Swapping residues in an antibody against a plant AMP-binding enzyme domain

The target is an AMP-binding enzyme C-terminal domain-containing protein from Mesangiospermae, the large group that holds most flowering plants.

Target sequence: MGSLSAPTNSLGFGQVSSVEIERICNGVDKNVVETAAIGVPSPGGGPEQLVIAVVLKDLGNTKADLNQLKISFNSAVQKKLNPLFRVSQVLPLSSLPRTATNKVMRRVLRQQFDQNSRL

Starting antibody Fv, with residues numbered sequentially along each chain: VH: QVQLVQSGAEVKKPGASVKLSCKASGFTFTDYFMSWVRQAPGQGLEWMGEIDPEKGKTNYAQKFQGRVTITADTSTSTAYMELSSLRSEDTAVYYCARTKVTGELPDNYGYLTYMDSWGQGTLVTVSS VL: DIQMTQSPSSLSASVGDKVTITCHASQGILDFLAWYQQKPGKAPKPLIYAASNLQSGVPSRFSGGGSGADYTLTISSLQPEDFATYYCQQYASKTRTFGQGTKVEIK

Predicted starting complex, target first:
């Protein structure tokens, strides 16, 4: 089971399972098919940013629709896990990257998103 | 119906500037980004940059950084692109395109965007 | 910038043929890929976003596939109105880059 570092503060480190975050986010909206939670390095060297990759049922979401989903994910994660958590970004994907045995490849997703973000 | 109507053809001398316009209708202007893409005669498409009309934030291709300025006027639903220090290689058809945002990069570095409606194009000819 | 390379640069085909165009990215792009169709003298027309999602009004003979760094556009049964130039475009990074285009011509 993968782990994701939460944004830290003066209270110390929090470690939360990606699976727990994903379970919470999967229940937020009926348009959500599945999610993957990843931590992405901050460009300035601060705490990792929590990114929720999401596969949606309905296509053609507007900027406003995606912002509302981000707000809903934040609300759910803050209420059910930790009020100091912040979902920094929502990343709609057509599908999640998977191994030949159908396991979500969170490390590949994080690595590729981080590399692409720097270009 | 979504429409992007661009300004008319321009003929310029090297060293001049050109400012093109793109009038949008049929959608909420501030819900979308606007992009500019050019195409030299017989050549492929080349992305120049984009703007968030709501916030005025721009993102330019490295090649055009320092020469291109993209602006938007939300009161008239019009995007503009100005290209300075024109050269003969800048002869091209310039397109504006309505641009849908599908995600954000970290720390507001940028956005994940693609174009879902295009203007008719404006020919800019740069010749001595 | 993420470089996009299309193959072939051009092809000749007959009405009814299956046509496949490939697009290779210089690194993985997480399916952040769009396809556009352009006819001579006209603006590009959007076909596909997110590698495989058809834009509204695009005929079902068009399909997109692939993953990672390698993507395809397929036309299952070429129609007379499909003779055009096709471009892929990545939107996985701070900038957008297009492939160089693939011209589909009547045989």
């Amino acid at each position: 089971m993968g782990s994701l570092s939460a944004p830290t503060n003066s209270l110390g480190f929090g470690q939360v399972s990606s699976v727990e975050i994903e379970r919470i986010c999967n229940g937020v909206d009926k348009n959500v098919v599945e999610t993957a939670a990843i931590g992405v390095p901050s460009p300035g060297g601060g705490p990792e940013q929590l990114v929720i990759a999401v596969v949606l049922k309905d296509l053609g979401n507007t900027k406003a629709d995606l912002n509302q989903l981000k707000i809903s994910f934040n609300s759910a994660v803050q209420k059910k896990l930790n009020p100091l958590f912040r979902v920094s970004q929502v990343l709609p994907l057509s599908s999640l990257p998977r191994t030949a045995t159908n396991k979500v490849m969170r490390r590949v997703l994080r690595q590729q998103f981080d590399q692409n973000s720097r270009l | 119906q979504v429409q992007l109507v661009q300004s008319g053809a321009e003929v310029k001398k090297p060293g001049a500037s050109v400012k093109l316009s793109c009038k949008a209708s049929g959608f909420t202007f501030t819900d979308y980004f606007m992009s500019w893409v050019r195409q030299a005669p017989g050549q492929g498409l080349e992305w120049m940059g984009e703007i968030d009309p709501e916030k005025g934030k721009t993102n330019y291709a490295q090649k055009f950084q320092g020469r291109v300025t993209i602006t938007a006027d939300t009161s008239t639903s019009t995007a503009y692109m100005e290209l300075s220090s024109l050269r003969s290689e800048d002869t091209a058809v310039y397109y504006c395109a309505r641009t849908k945002v599908t995600g954000e990069l970290p720390d507001n570095y940028g956005y994940l965007t693609y174009m879902d409606s295009w203007g008719q194009g404006t020919l800019v000819t740069v010749s001595s | 910038d993420i470089q996009m390379t299309q193959s072939p640069s051009s092809l000749s085909a007959s009405v009814g043929d299956k046509v496949t165009i490939t697009c290779h990215a210089s690194q993985g792009i997480l399916d952040f890929l769009a396809w556009y169709q352009q006819k001579p003298g006209k603006a590009p027309k959007p076909l596909i976003y997110a590698a495989s999602n058809l834009q509204s009004g695009v005929p079902s003979r068009f399909s997109g596939g692939g993953s990672g760094a390698d993507y395809t556009l397929t036309i299952s049964s070429l129609q007379p109105e499909d003779f055009a130039t096709y471009y892929c475009q990545q939107y996985a990074s701070k900038t957008r880059t297009f492939g160089q285009g693939t011209k589909v011509e009547i045989k």

Every structure and every binding outcome here is computed; nobody has measured affinity for any of these designs, so the outcomes are predictions.

What happens if heavy Tyr109 becomes Gln? Tyr109 sits in CDR-H3, where its ring rests against the target's Pro43, a loop residue. The Tyr109Gln swap is predicted to improve binding, so it is carried forward into the parent sequence. Gln109 still lies against Pro43, while a light-chain contact between Ala92 and the target's Asn116 drops out. The contacts don't explain the gain; they show only that an aromatic ring isn't needed to cover this proline.

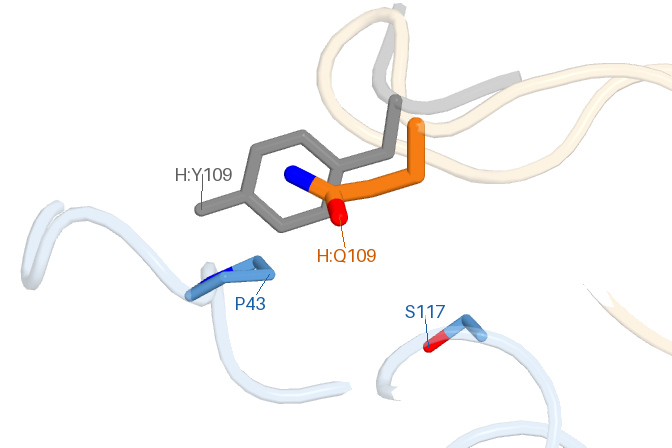
Heavy Tyr109Gln near the target's Pro43 and Ser117, with the old side chain in gray, the new one in orange and the target's residues in blue. Throughout, dashed lines are the polar contacts of just the one model drawn; the description keeps to bonds found in a majority of the models.

How does the antibody respond to two swaps at once, heavy Lys100Arg and light Phe32Leu? Lys100, in CDR-H3, hydrogen-bonds to the backbone of the target's Gly60 and lies against that residue. Phe32, in CDR-L1, packs on the target's Leu91 and Leu93. Together the swaps are predicted to improve binding, and both are carried forward. Arg100 keeps the hydrogen bond to Gly60, as its matching positive charge and polarity would allow, and Leu32 keeps Leu93 but gives up Leu91. Since the two were tried together, neither can be given the credit.

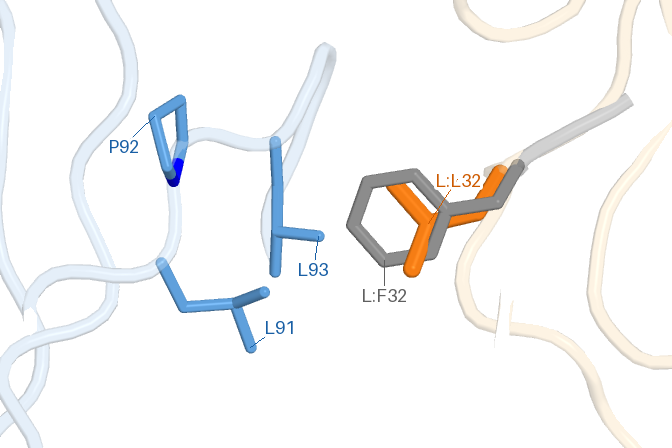
Light Phe32Leu beside the target's Leu91, Pro92 and Leu93.

Can heavy Asp107 be exchanged for His? In the parent sequence this CDR-H3 residue touches the target's Pro43 and hydrogen-bonds to Gln49, on a neighboring strand. Asp107His is predicted to impair binding strongly, and the parent sequence stays as it was. Yet His107 keeps both contacts and adds Ser42. Elsewhere, light Lys94 loses a backbone-to-backbone hydrogen bond with the target's Leu119, while light Gln27 and Gly28 gain contacts. The local contacts don't account for so large a drop; losing the negative charge of Asp may contribute.

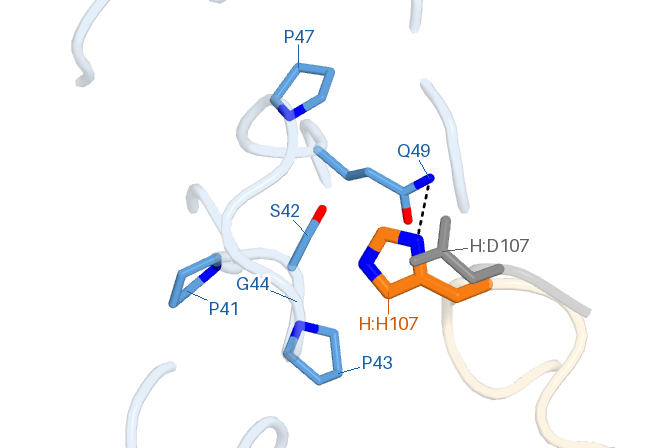
Heavy Asp107His among target residues including Ser42, Pro43 and Gln49.

Would a greasier side chain suit heavy position 102? Thr102, in CDR-H3, has only slight contact with the target's Leu66 and Pro92, and the swap is Thr102Ile. This variant is predicted to impair binding, and it is not kept. Ile102 adds a glancing touch on Val90 and little else, while heavy Glu104 loses its salt bridge with the target's Lys70 and light Lys94 its backbone hydrogen bond with Leu119. Perhaps the extra bulk disturbs the surroundings more than it helps locally.

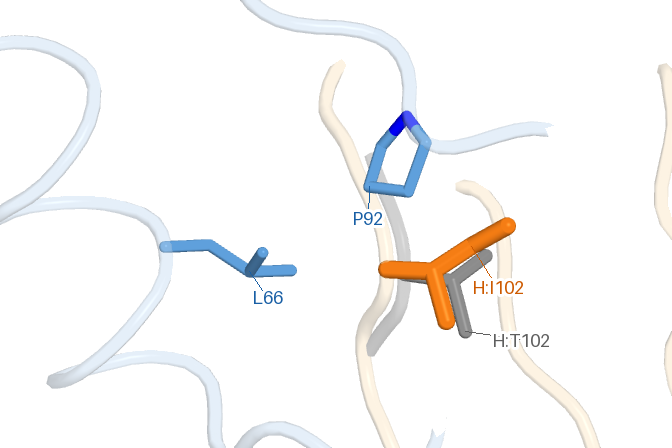
Heavy Thr102Ile near the target's Leu66 and Pro92.

What do light Leu30Ile and Ser93Gln do as a pair? Leu30, in CDR-L1, packs on the target's Leu109, Gln112 and Phe113, all on helices. Ser93, in CDR-L3, rests on Leu119 near the chain's end. The pair is predicted to impair binding strongly, and the parent sequence is unchanged. The model doesn't settle on a reliable placement for either new residue, so there are no new contacts to interpret. Either swap, or both, could be responsible.

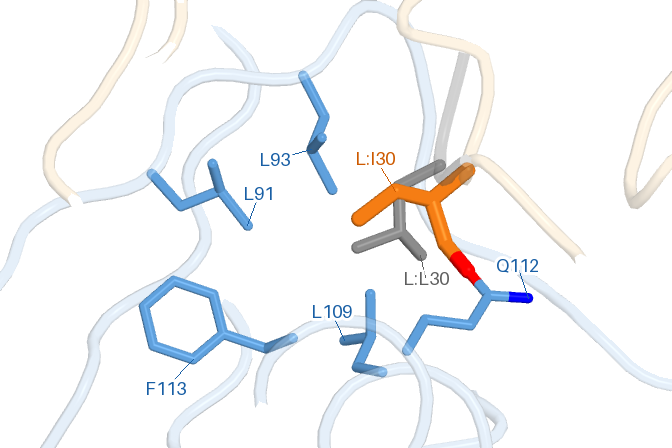
Light Leu30Ile beside target residues including Leu109, Gln112 and Phe113.

Could an aromatic ring replace the aliphatic side chain of heavy Leu105? This CDR-H3 residue packs on the target's Phe113 and Ser117. Leu105Phe is predicted to improve binding, and the parent sequence now carries it. Phe105 holds both contacts and also reaches Asn116, while the neighboring heavy Pro106 gains Gln49 and Gln89. Two interactions fade: the salt bridge from Glu104 to Lys70 and the hydrogen bond from Asp107 to Gln49. A larger, aromatic side chain probably covers this helical patch, with its own Phe113, more fully.

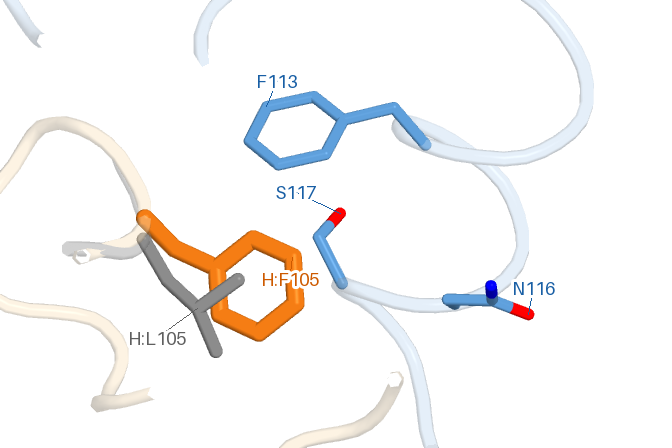
Heavy Leu105Phe against the target's Phe113, Asn116 and Ser117.

Does one extra methyl group matter at light Ser93? In the parent sequence this serine touches the target's Asn116 and Leu119, and the swap is Ser93Thr. Predicted binding stays about the same, and the swap is not carried forward. Thr93 makes the same two contacts, and light Lys94 gains a hydrogen bond to the backbone of Ser117. Ser and Thr are both small and carry a hydroxyl, which likely makes them interchangeable here.

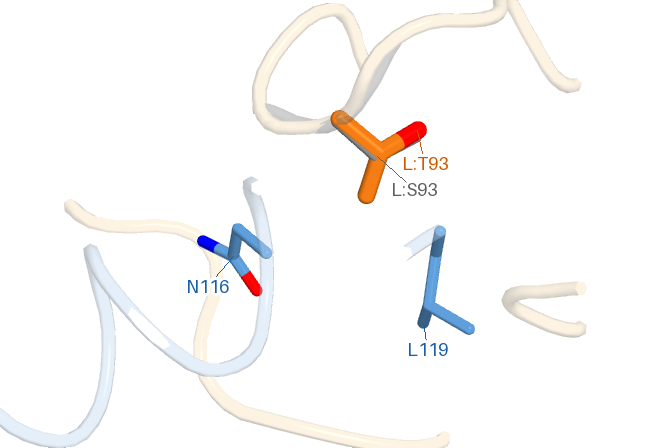
Light Ser93Thr beside the target's Asn116 and Leu119.

How about an aromatic side chain at heavy 102, through Thr102Phe? The threonine still has only slight contact with Leu66 and Pro92 of the target. The swap is predicted to impair binding, and the parent sequence keeps Thr. Phe102 brushes Leu59 and Val90 as well, but none of these contacts becomes substantial. As with Ile, added hydrophobic bulk seems to find no good place to settle.

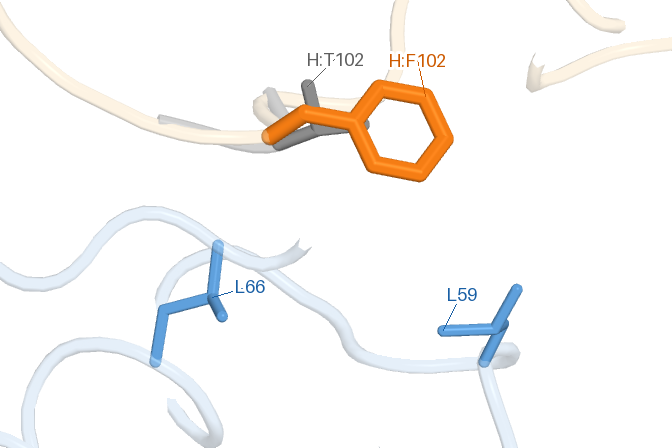
Heavy Thr102Phe near the target's Leu59 and Leu66.

What if heavy Gly103Arg and Asp107Tyr are combined? Both sit in CDR-H3. Gly103 makes light contact with the target's Leu66 and Val90, and Asp107 now does much the same with Ser42, Pro43 and Gln49. The combination is predicted to impair binding strongly and is dropped. Neither new side chain has a dependable modelled position. Arg103 adds size and positive charge in a region that includes the target's Lys63 and Lys70, which may repel it, but the pair can't be separated.

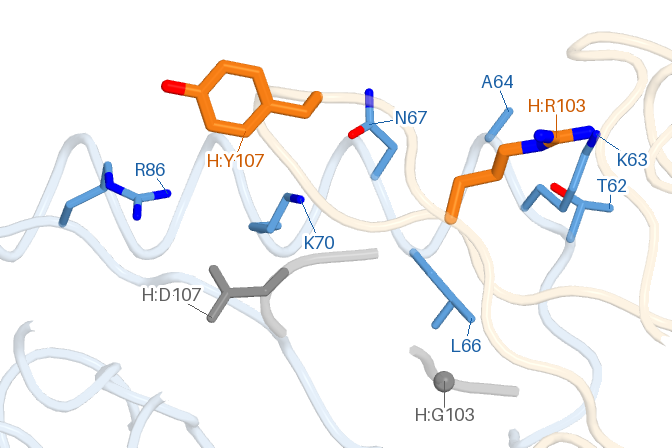
Heavy Gly103Arg and Asp107Tyr, laid onto the earlier design's pose, with target residues including Lys63, Leu66 and Lys70.

Is there room for a ring at heavy position 106? Pro106, in CDR-H3, packs on the target's Gln49, Gln89 and Phe113, and the swap is Pro106Phe. Binding is predicted to be strongly impaired, so proline remains. Oddly, Phe106 touches more of the target, adding Val40, Pro43, Val51 and Ser88. Meanwhile heavy Gln109 loses Pro43, and light Lys94 loses Ser117 and Arg118. The larger side chain may win its contacts by displacing others.

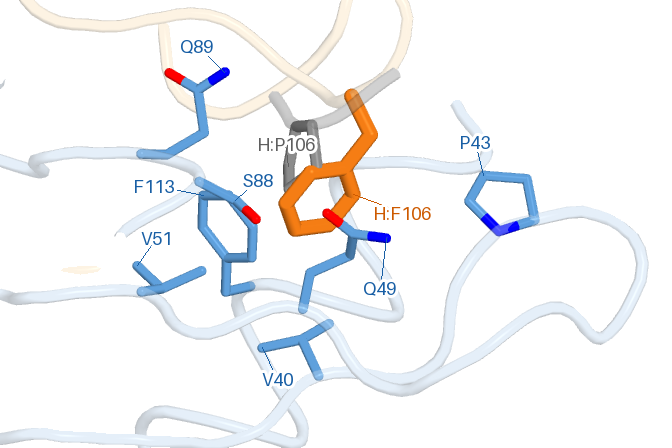
Heavy Pro106Phe among target residues including Gln49, Gln89 and Phe113.

What follows from swapping heavy Glu54Tyr together with light Ala92Gly? Glu54, in CDR-H2, forms a salt bridge with the target's Lys63. Ala92, in CDR-L3, only grazes Asn116. The double variant is predicted to impair binding strongly, and neither swap is kept. Tyr54 has no lasting contact with the target, while Gly92 forms a hydrogen bond to Asn116 through its backbone. The lost charge pairing with Lys63 is a plausible cause, though the pairing of swaps leaves that unproven.

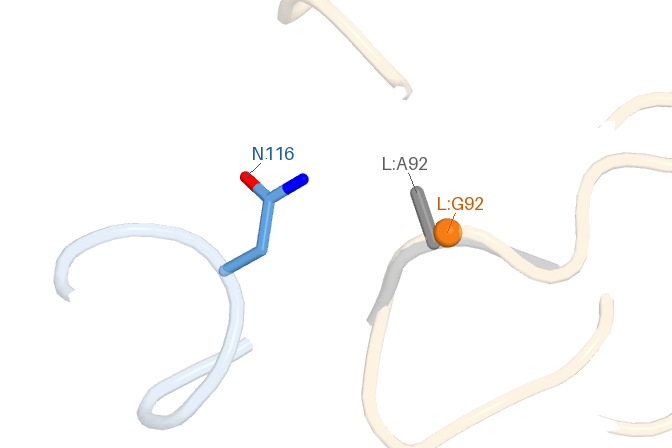
Light Ala92Gly beside the target's Asn116.

Does heavy Phe33 tolerate a hydroxyl group? This CDR-H1 residue packs on the target's Lys63, and Phe33Tyr changes little else about the ring. The swap is predicted to impair binding strongly, and Phe stays. Tyr33 still packs on Lys63, but light Ser93 loses Asn116, and light Lys94 loses Ser117 and Arg118. The contacts at position 33 don't explain the drop; the added polar group may be unwelcome there.

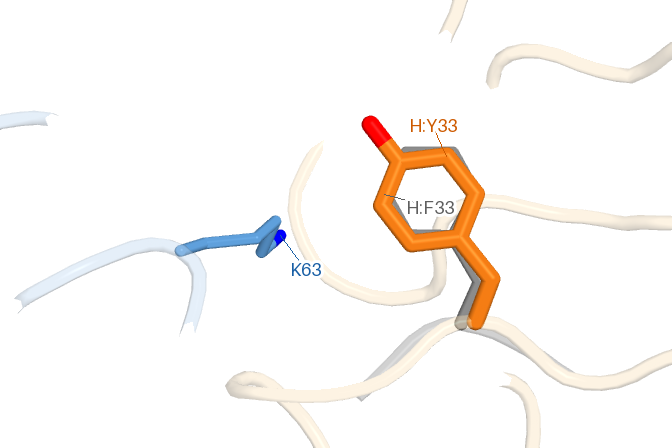
Heavy Phe33Tyr beside the target's Lys63.

Can heavy position 105 take a proline? Phe105 packs on the target's Phe113, Asn116 and Ser117, and the swap is Phe105Pro. It is predicted to impair binding strongly and is not adopted. The model gives no trustworthy placement for Pro105. Proline is smaller, lacks an aromatic ring and stiffens the backbone, any of which could hurt.

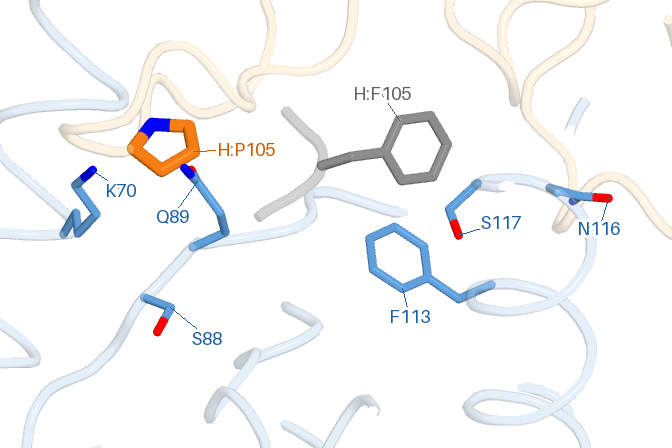
Heavy Phe105Pro, laid onto the earlier design's pose, near target residues including Phe113, Asn116 and Ser117.

Might a ring that also carries a hydroxyl do better at heavy 102? Thr102Tyr is the swap, again replacing a residue with slight contact to Leu66 and Pro92. The variant is predicted to impair binding, and Thr is retained. Tyr102 packs on Pro92 and hydrogen-bonds to its backbone, and light Lys94 gains a hydrogen bond to the backbone of Ser117, but light Leu32 lets go of Leu93. Even new local contacts don't seem to repay the added bulk.

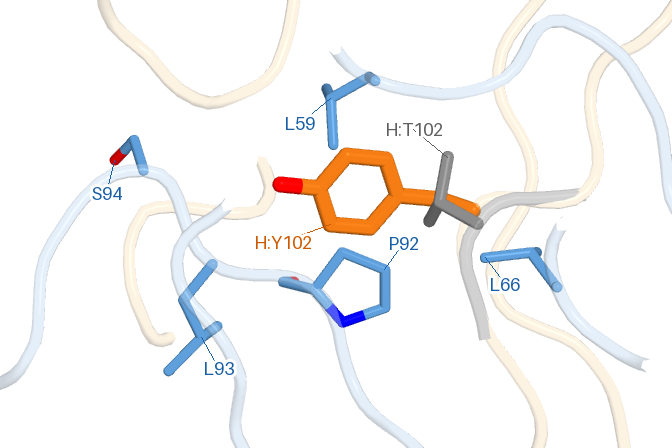
Heavy Thr102Tyr near target residues including Leu66, Pro92 and Leu93.

If a ring sits at heavy 105, would a bigger one serve? Phe105Trp replaces the side chain that covers the target's Phe113, Asn116 and Ser117. Binding is predicted to be strongly impaired, and Phe remains. Trp105 has no reliable modelled position. It is aromatic too, so size is the likelier problem.

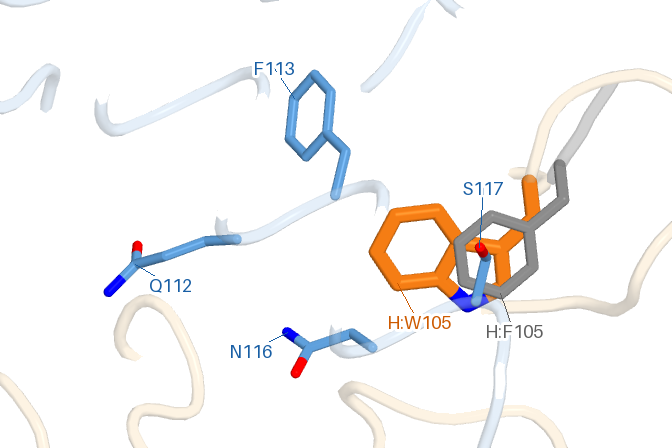
Heavy Phe105Trp near the target's Gln112, Phe113, Asn116 and Ser117.

What does heavy Glu104 contribute, as tested by Glu104Leu? In the parent sequence this CDR-H3 residue packs on the target's Gln89, a strand residue. The swap is predicted to impair binding strongly, and Glu stays. Leu104 isn't placed with any certainty. Leucine has neither charge nor polarity to offer Gln89 or the nearby Lys70, which may explain the loss.

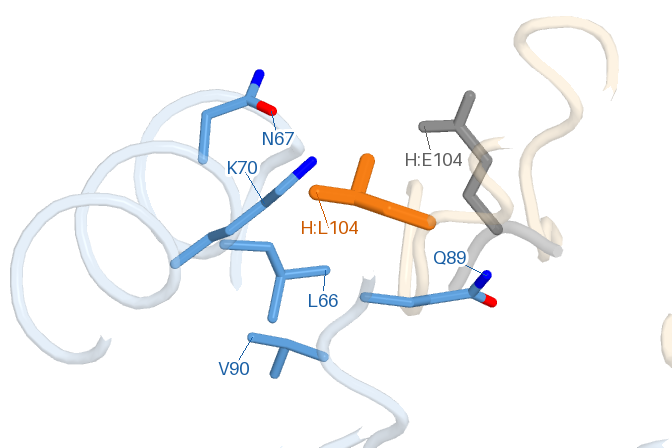
Heavy Glu104Leu near target residues including Lys70, Gln89 and Val90.

And what if two CDR-H3 side chains shrink together, through heavy Thr102Gly and Phe105Thr? Thr102 touches Leu66 and Pro92 lightly, while Phe105 packs on Phe113, Asn116 and Ser117. The pair is predicted to impair binding strongly, and the parent sequence stands. Neither new residue is placed with confidence. Losing the ring at 105 may well matter, but the pair doesn't isolate it.

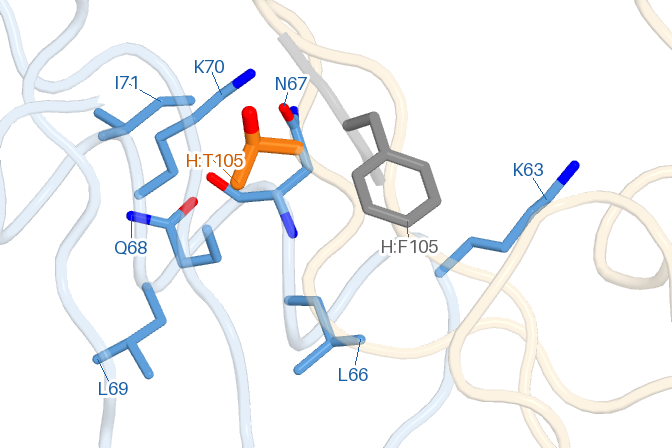
Heavy Phe105Thr, laid onto the earlier design's pose, with target residues including Lys63, Leu66 and Lys70.

The best design overall therefore carries heavy Lys100Arg, Leu105Phe and Tyr109Gln and light Phe32Leu, and is predicted to bind far better than the starting antibody.

Final design: VH: QVQLVQSGAEVKKPGASVKLSCKASGFTFTDYFMSWVRQAPGQGLEWMGEIDPEKGKTNYAQKFQGRVTITADTSTSTAYMELSSLRSEDTAVYYCARTRVTGEFPDNQGYLTYMDSWGQGTLVTVSS VL: DIQMTQSPSSLSASVGDKVTITCHASQGILDLLAWYQQKPGKAPKPLIYAASNLQSGVPSRFSGGGSGADYTLTISSLQPEDFATYYCQQYASKTRTFGQGTKVEIK

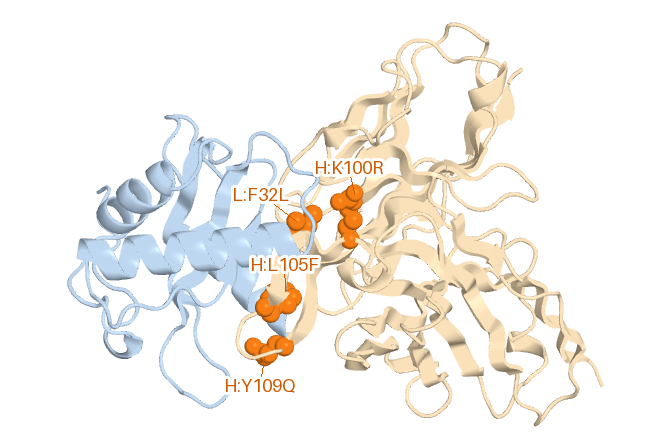
The whole final complex, with the target in pale blue, the binder in pale orange and the side chains that differ from the start as orange spheres.

What does this target want from a binder? The predictions favor a side chain of just the right size at heavy 105, facing Phe113, Asn116 and Ser117: Phe does better than Leu, while Trp and Pro do much worse. Next to it, Pro106 is best left alone, since Phe there gains contacts yet loses predicted binding. Around the target's Lys63, the final model places acidic Asp52 and Glu54 with the ring of Phe33. Phe33 is favored over Tyr, and keeping Glu54 looks wise, although its replacement was tested only alongside another swap.

Heavy 104 favors an acidic residue over a greasy one, and 102 favors small Thr over Ile, Phe or Tyr. Asp107 is best kept, as His does much worse; Tyr there was tried only with Gly103Arg. Gln is favored over Tyr at 109. On the light chain, Ser or Thr serves equally well at 93, and Leu30 covers the helical patch of Leu109, Gln112 and Phe113, though its own importance isn't isolated. The same doubt covers Arg100 and Leu32, which arrived together; Arg100 has no steady contact in the final model. Above all, avoid judging a swap by its number of contacts: several variants here touch more of the target and are still predicted to bind less well.